Side-chain changes at a modelled nanobody interface with Deinococcus acylphosphatase

A binder for this site on Deinococcus acylphosphatase has to meet two chemical demands at once. The mostly helical surface mixes aromatic rings, which are best shielded from water, with arginine, lysine and acidic side chains, which are costly to bury without a polar partner. The binder here is a 121-residue nanobody. All structures and binding outcomes described below come from computational prediction, not from measurement.

Target sequence: MKRLSCLVGGNFNGYPQFLKRYALDLKLCGYIETLQDGRLEVVAEGHEKDLERFLHWIKRGNPASQPRILDTQWSESTGLQGYHIH

Starting nanobody sequence: EVQLVESGGGTVQPGGSLRLSCEVSGTIFSDAIFGWDRQAPGKQRELVATIFFDSFAAYADSVKGRFAISRDKDKNTVYLEMNNLKPEDTAVYYCDVDSLDESTDRPVYSWGQGTQVTVSS

Here is the predicted structure of the unmutated complex.
Amino acid sequence: MKRLSCLVGGNFNGYPQFLKRYALDLKLCGYIETLQDGRLEVVAEGHEKDLERFLHWIKRGNPASQPRILDTQWSESTGLQGYHIH
Amino acid sequence: EVQLVESGGGTVQPGGSLRLSCEVSGTIFSDAIFGWDRQAPGKQRELVATIFFDSFAAYADSVKGRFAISRDKDKNTVYLEMNNLKPEDTAVYYCDVDSLDESTDRPVYSWGQGTQVTVSS
């Protein structure tokens, strides 16, 4: 079990809800938080293969969004539960 | 080994309709997320529609209300119904997949060879 943390900038339209749906389909746990400056912190925990699929969609985005990953960190899982948008 | 084969493209008049098909093999269809991208000459490829495991669909603003993506698990096929077509919809359309390869159990991100859609008078 690994932890993926991304800092994401760009233009978003329905992007957190899109990513949450995908994370739940992959049975990932974590959260998305909107920072004060409008950037997003996207965090997920699960098996590395599923996190790689999730990272692909963090980069690609939904059709109405133009995300740009600013930073990516990999670490050990901390035992997050559920997937939440804050 | 993943294969995606698009079909159903062609030339239509403005306001016309086409249905694109994408036949899928070599991947775990039930856990896949599919998309349709398009690329006009000299333009960047853009994602126009995507469909999730549970058949939830999302669309680019430029095609919302005119295009519909769907999937048929029994036929391992994904469709794009395109209505009220406009000249700006002219492009090569690619089906794409995010899934696991059936034989290796590894992530796959792939697209087919594409099918041409031309909207002209």

Numbering runs sequentially along each chain and follows no antibody scheme. At the start, the nanobody's CDR1 and CDR2 loops cover the target's Phe18, Arg21 and Tyr22, while CDR3 lies along the helix bearing target Lys49, Arg53 and His56. Each mutant is made from, and compared with, the parent sequence, meaning the best design up to that point. Changed residues always belong to the nanobody.

Pro107Ser replaces a CDR3 proline that rests against target Lys49 and Arg53. The mutant ranks worse, and the model cannot place it on the target with confidence. Serine offers less nonpolar surface and frees a backbone that proline restrains, and either could unsettle the loop.

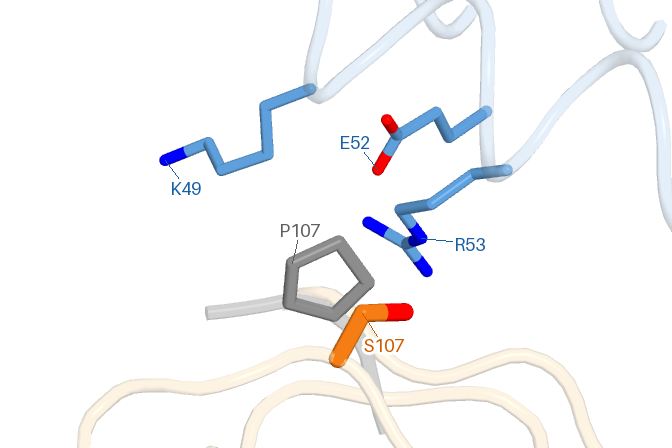
Pro107Ser near target Lys49, Glu52 and Arg53, with the old side chain in gray, the new one in orange and target residues in blue. In every panel, a dashed line is a polar contact in that particular model; only those that persist from model to model count as bonds in the text.

Asp98Glu and Pro107Glu are made together in CDR3. Besides the proline's packing, this involves an aspartate that hydrogen-bonds to target Tyr22 and Trp57 and holds Arg53 through a salt bridge and a backbone hydrogen bond. The pair is predicted to be deleterious. Glu98 keeps the side-chain interactions but not the backbone bond, and Glu107 hydrogen-bonds to target His56 in place of the proline's contacts. Some CDR2 packing also goes, so the longer acids may be accommodated at a cost elsewhere.

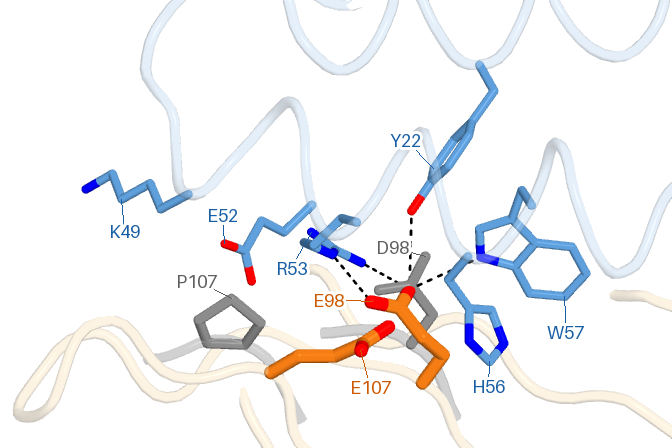
Asp98Glu and Pro107Glu with target Tyr22, Lys49, Glu52, Arg53, His56 and Trp57.

Phe53Tyr adds a hydroxyl to a CDR2 ring that lies against target Asp25, and Pro107Asp puts an acid where proline meets target Lys49 and Arg53. Predicted binding is far worse, with no reliable pose. The changes cannot be separated, but an acid near these basic residues is evidently not enough to sustain the modelled complex.

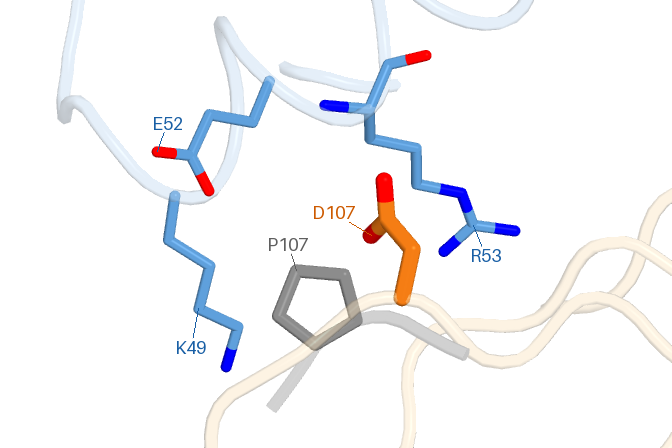
Pro107Asp with target Lys49, Glu52 and Arg53.

Asp98Tyr removes the carboxylate serving target Tyr22, Arg53 and Trp57. It is combined with Tyr109Glu, at a CDR3 tyrosine that packs against target Arg53 and His56 and hydrogen-bonds to the backbone of Glu52 and Arg53. This mutant ranks far below the parent sequence and yields no dependable structure. Disturbing two neighbouring polar anchors at once is a plausible cause.

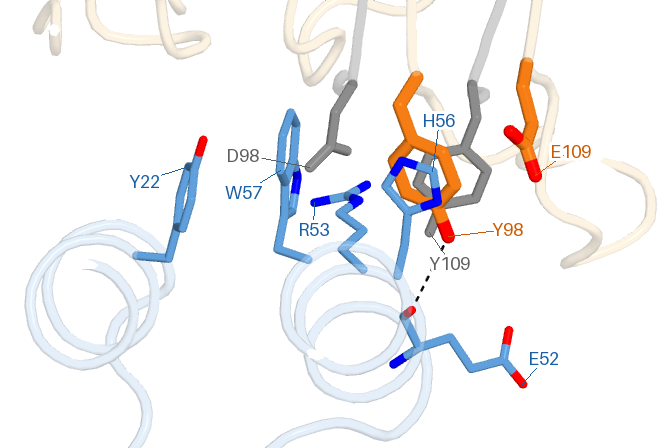
Asp98Tyr and Tyr109Glu with target Tyr22, Glu52, Arg53, His56 and Trp57.

Phe56Trp enlarges a CDR2 ring resting on target Arg21, while Pro107Lys replaces the proline beside target Lys49 and Arg53. The combination is predicted to bind worse, and its placement is uncertain. Lysine would bring positive charge to an already basic patch, although the bulkier tryptophan may also contribute.

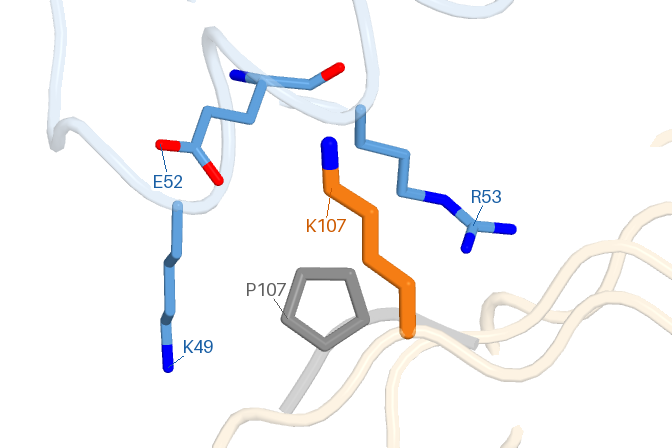
Pro107Lys with target Lys49, Glu52 and Arg53.

Phe52Ile alters the CDR2 ring that spans target Phe18, Arg21 and Tyr22, and Tyr109Glu again replaces the tyrosine lying on target Arg53 and His56. Together they are predicted to be strongly deleterious, and no trustworthy pose emerges. Aromatic surface is lost from two parts of the interface, and either loss could be responsible.

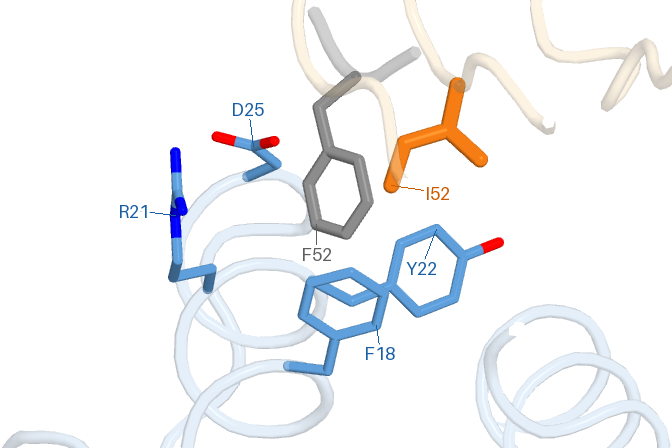
Phe52Ile with target Phe18, Arg21, Tyr22 and Asp25.

Asp98Asn, on its own, turns the carboxylate facing target Tyr22, Arg53 and Trp57 into an amide. The mutant ranks far worse and cannot be docked convincingly. Asparagine is almost the same size, but it has no charge and exchanges an acceptor oxygen for a donor group. The position therefore seems to depend on an acid that can pair with the arginine while accepting hydrogen bonds from the aromatic residues.

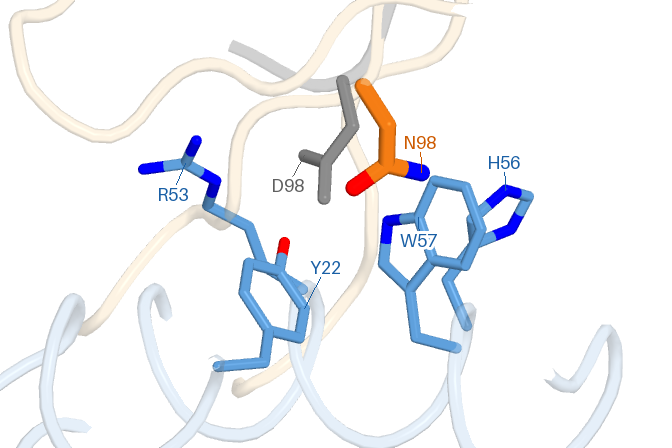
Asp98Asn laid onto the parent's pose, with target Tyr22, Arg53, His56 and Trp57.

Phe53Leu and Asp54Ser change adjacent CDR2 residues. The phenylalanine touches target Asp25, and the aspartate forms a salt bridge with target Arg21 while sitting close to the like charge of Asp25. The pair is predicted to be neutral, and the parent sequence is retained. Leu53 still packs on Asp25 and adds a backbone hydrogen bond, whereas Ser54 only grazes the target. Relief of repulsion may offset the losses, which include the Arg21 salt bridge and another between nanobody Asp31 and target Arg53.

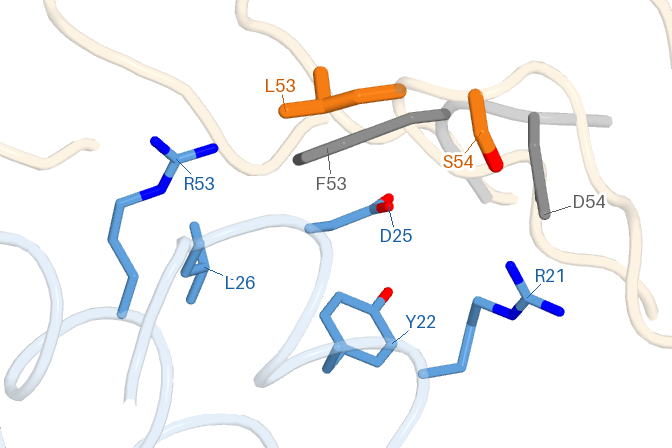
Phe53Leu and Asp54Ser with target Arg21, Tyr22, Asp25, Leu26 and Arg53.

Ile33Met changes a CDR1 residue packed against target Tyr22 and Trp57, and Tyr109Arg replaces the tyrosine on target Arg53 and His56. This mutant ranks better and becomes the parent sequence. The pose shifts, and Met33 keeps both aromatic contacts while reaching target Arg60, with packing and a backbone hydrogen bond. Arg109 also lies against Arg60, despite their like charges. Nanobody Phe29 now meets target Arg53 and Asp31 approaches target Asp25, while Asp31 and Asp98 give up their backbone bonds to Arg53. The long, flexible methionine may fill this surface better, but neither change is tested alone.

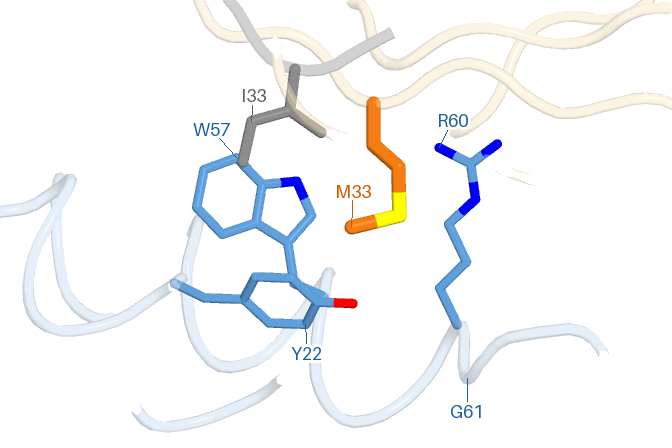
Ile33Met with target Tyr22, Trp57, Arg60 and Gly61.

Phe52Tyr adds a hydroxyl to a ring that, in the shifted pose, contacts target Arg21, Tyr22, Asp25 and Trp57. It is predicted to be strongly deleterious. Tyr52 keeps the other partners but loses Asp25 and gains no hydrogen bond, and nanobody Ala58 parts from target Phe18. A snug site with no good place for a polar tip would account for this.

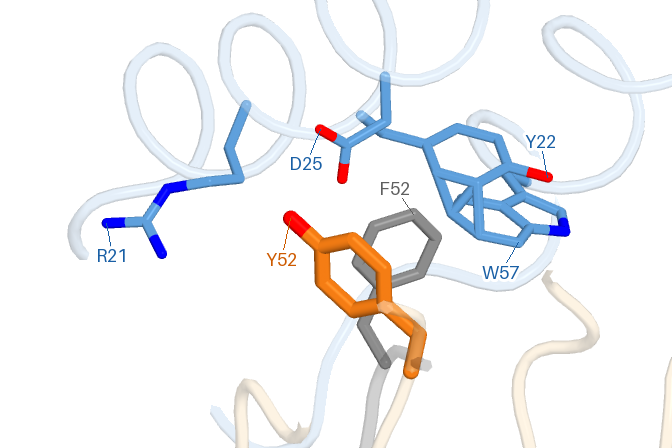
Phe52Tyr with target Arg21, Tyr22, Asp25 and Trp57.

Pro107Val puts a nonpolar residue of similar size in place of the proline, which now sits against target Glu52, Arg53 and His56. The mutant is predicted to bind far worse. Val107 touches only His56, and nanobody Phe29 comes away from target Arg53. Proline's ring shape or backbone restraint thus appears to matter beyond its hydrophobicity.

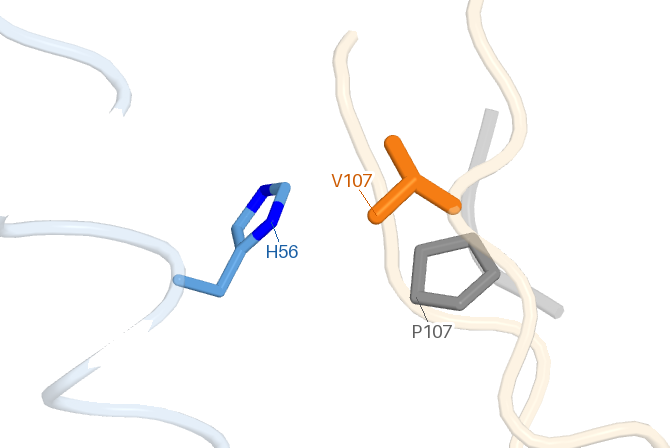
Pro107Val with target His56, the parent nanobody being laid onto the new pose.

Phe56Tyr modifies the ring lying on target Phe18 and Arg21, and Asp96Glu lengthens a CDR3 acid paired with target Arg60. The result ranks worse than the parent sequence. The pose moves, with Glu96 keeping its salt bridge and Tyr56 leaving Phe18 to hydrogen-bond with target Asp25. The new bond may not repay the lost packing, including that of nanobody Phe29 on target Arg53, though either change could drive the movement.

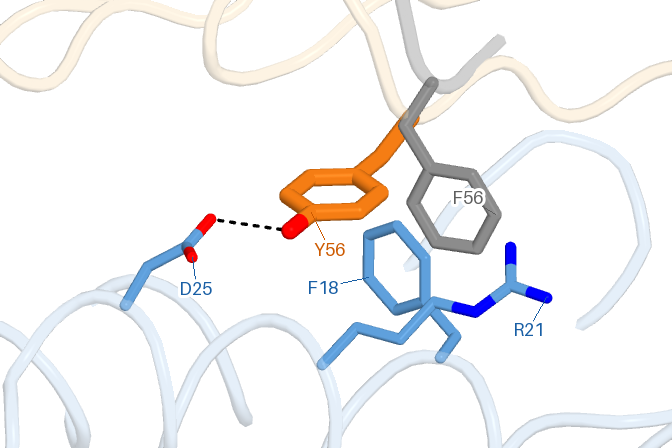
Phe56Tyr with target Phe18, Arg21 and Asp25.

Asp96His and Asp105Phe replace CDR3 acids that form salt bridges with target Arg60 and Lys49, respectively. Binding is predicted to weaken. His96 scarcely reaches Arg60, while Phe105 settles against target Lys49, Glu52 and Arg53. Added nonpolar contact seems a poor exchange for charge pairing on this basic face.

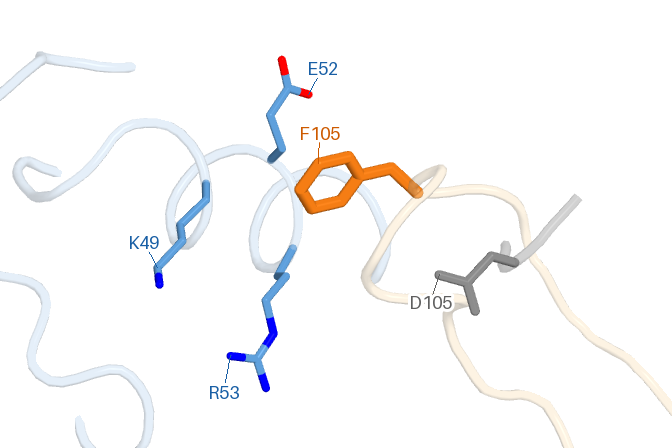
Asp105Phe with target Lys49, Glu52 and Arg53, the parent nanobody being laid onto the new pose.

Phe56Asn puts a small amide where the ring covers target Phe18 and Arg21, and Pro107Leu replaces the proline against target Glu52, Arg53 and His56. The mutant ranks far worse, with no well-defined binding mode. Losing the proline could suffice, and asparagine would also be expected to cover Phe18 poorly.

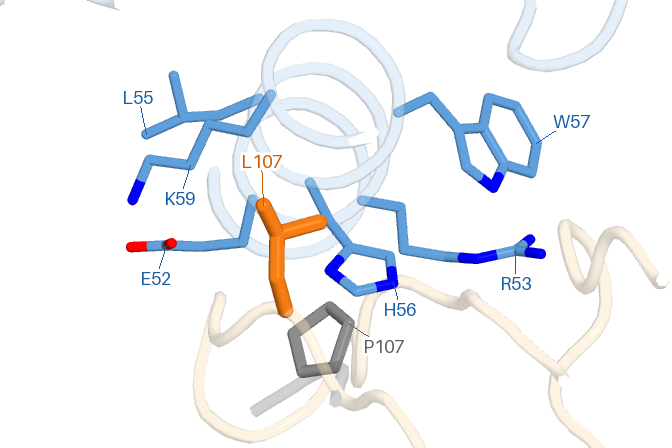
Pro107Leu laid onto the parent's pose, with target Glu52, Arg53, Leu55, His56, Trp57 and Lys59.

Phe56Leu, alone, exchanges the ring on target Phe18 and Arg21 for an aliphatic side chain. The change is predicted to be beneficial and is carried into the parent sequence. Leu56 has the same partners, so the contacts do not explain the gain. A smaller residue that remains nonpolar may simply fit more easily.

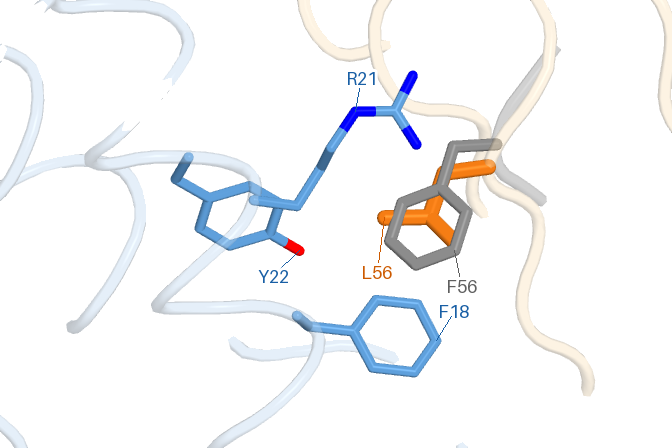
Phe56Leu with target Phe18, Arg21 and Tyr22.

Pro107Val is now made in the Leu56 background, where the proline still contacts target Glu52, Arg53 and His56. It ranks worse. Val107 retains Arg53 and His56 but loses Glu52, again suggesting that valine matches this helix less closely than proline does.

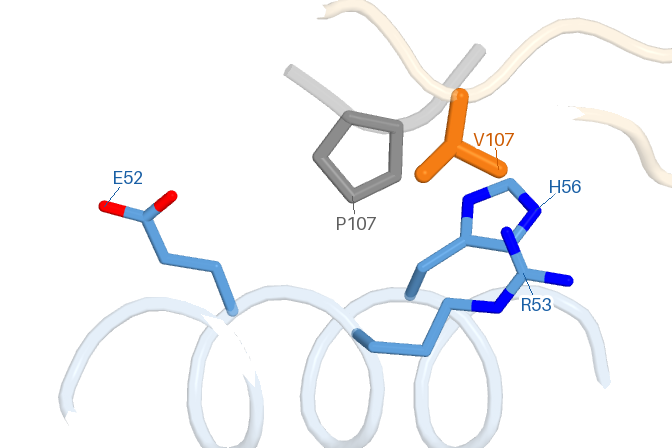
Pro107Val with target Glu52, Arg53 and His56.

Asp105Gly removes the acid paired with target Lys49, and Pro107Val accompanies it at the contact with target Glu52, Arg53 and His56. The double change is predicted to be deleterious. Gly105 makes no lasting contact, Val107 again misses Glu52, and nanobody Asp98 loses its hydrogen bond to target Trp57. A more flexible CDR3 may hold its remaining anchors less well.

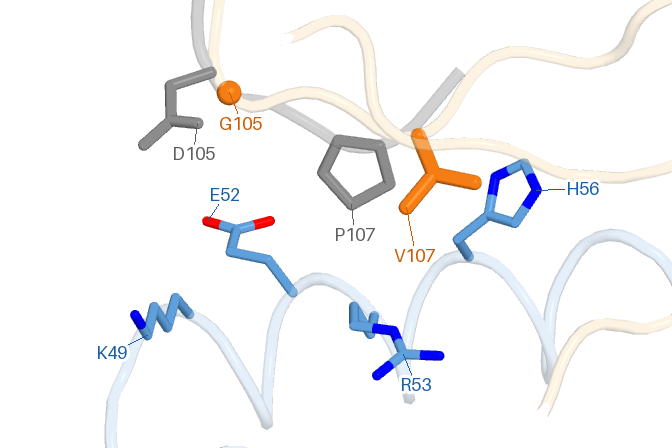
Asp105Gly and Pro107Val with target Lys49, Glu52, Arg53 and His56.

Asp105Gly is then made alone, deleting the partner of target Lys49 while keeping the proline. This mutant is predicted to bind worse. Gly105 does not engage the target consistently, and nanobody Asp31 loses its salt bridge with target Arg53. The aspartate probably contributes through its own charge pair, and perhaps by steadying the pose.

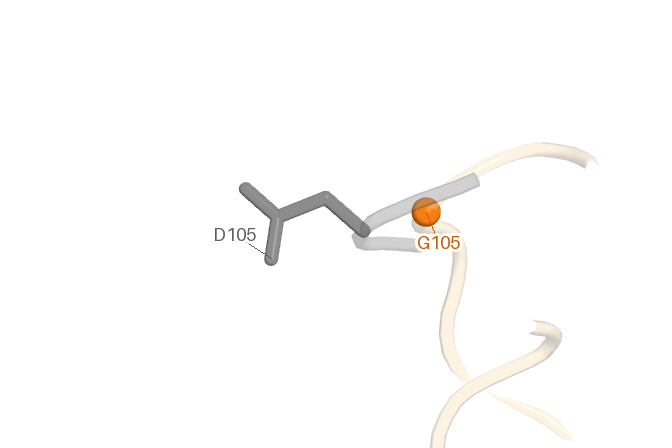
Asp105Gly, with the parent nanobody laid onto the new pose and no target residue close enough to be drawn.

The best design overall carries Ile33Met, Phe56Leu and Tyr109Arg. It ranks far better than the starting nanobody, and its interface is predicted with confidence.

Final nanobody sequence: EVQLVESGGGTVQPGGSLRLSCEVSGTIFSDAMFGWDRQAPGKQRELVATIFFDSLAAYADSVKGRFAISRDKDKNTVYLEMNNLKPEDTAVYYCDVDSLDESTDRPVRSWGQGTQVTVSS

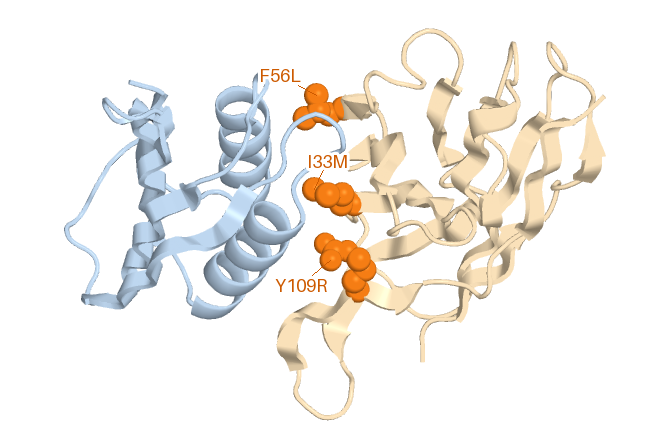
The final complex, with the target in pale blue, the nanobody in pale orange and the side chains that differ from the start as orange spheres.

The predictions favor a binder that covers this target's aromatic residues with nonpolar side chains and meets the neighbouring basic helix with acids. Nanobody Met33 and Phe52 cover target Tyr22 and Trp57, and Leu56 covers Phe18 and Arg21. Position 52 prefers phenylalanine to tyrosine, and position 56 prefers leucine to phenylalanine. Met33 and Arg109, both against target Arg60, are supported only as a pair.

Among the nanobody's acids, the evidence is clearest for Asp98, facing target Arg53 and Trp57, and for Asp105, facing Lys49. Asp96 and framework Asp37 pair with target Arg60, and Asp31 with Arg53, though none is tested alone. Proline is favored at position 107, where every mutant carrying a replacement ranks worse, while positions 53 and 54 tolerate a joint change. The predictions argue against neutralizing Asp98 or Asp105, replacing Pro107, adding a hydroxyl to Phe52, and assuming that a new hydrogen bond will make up for lost packing.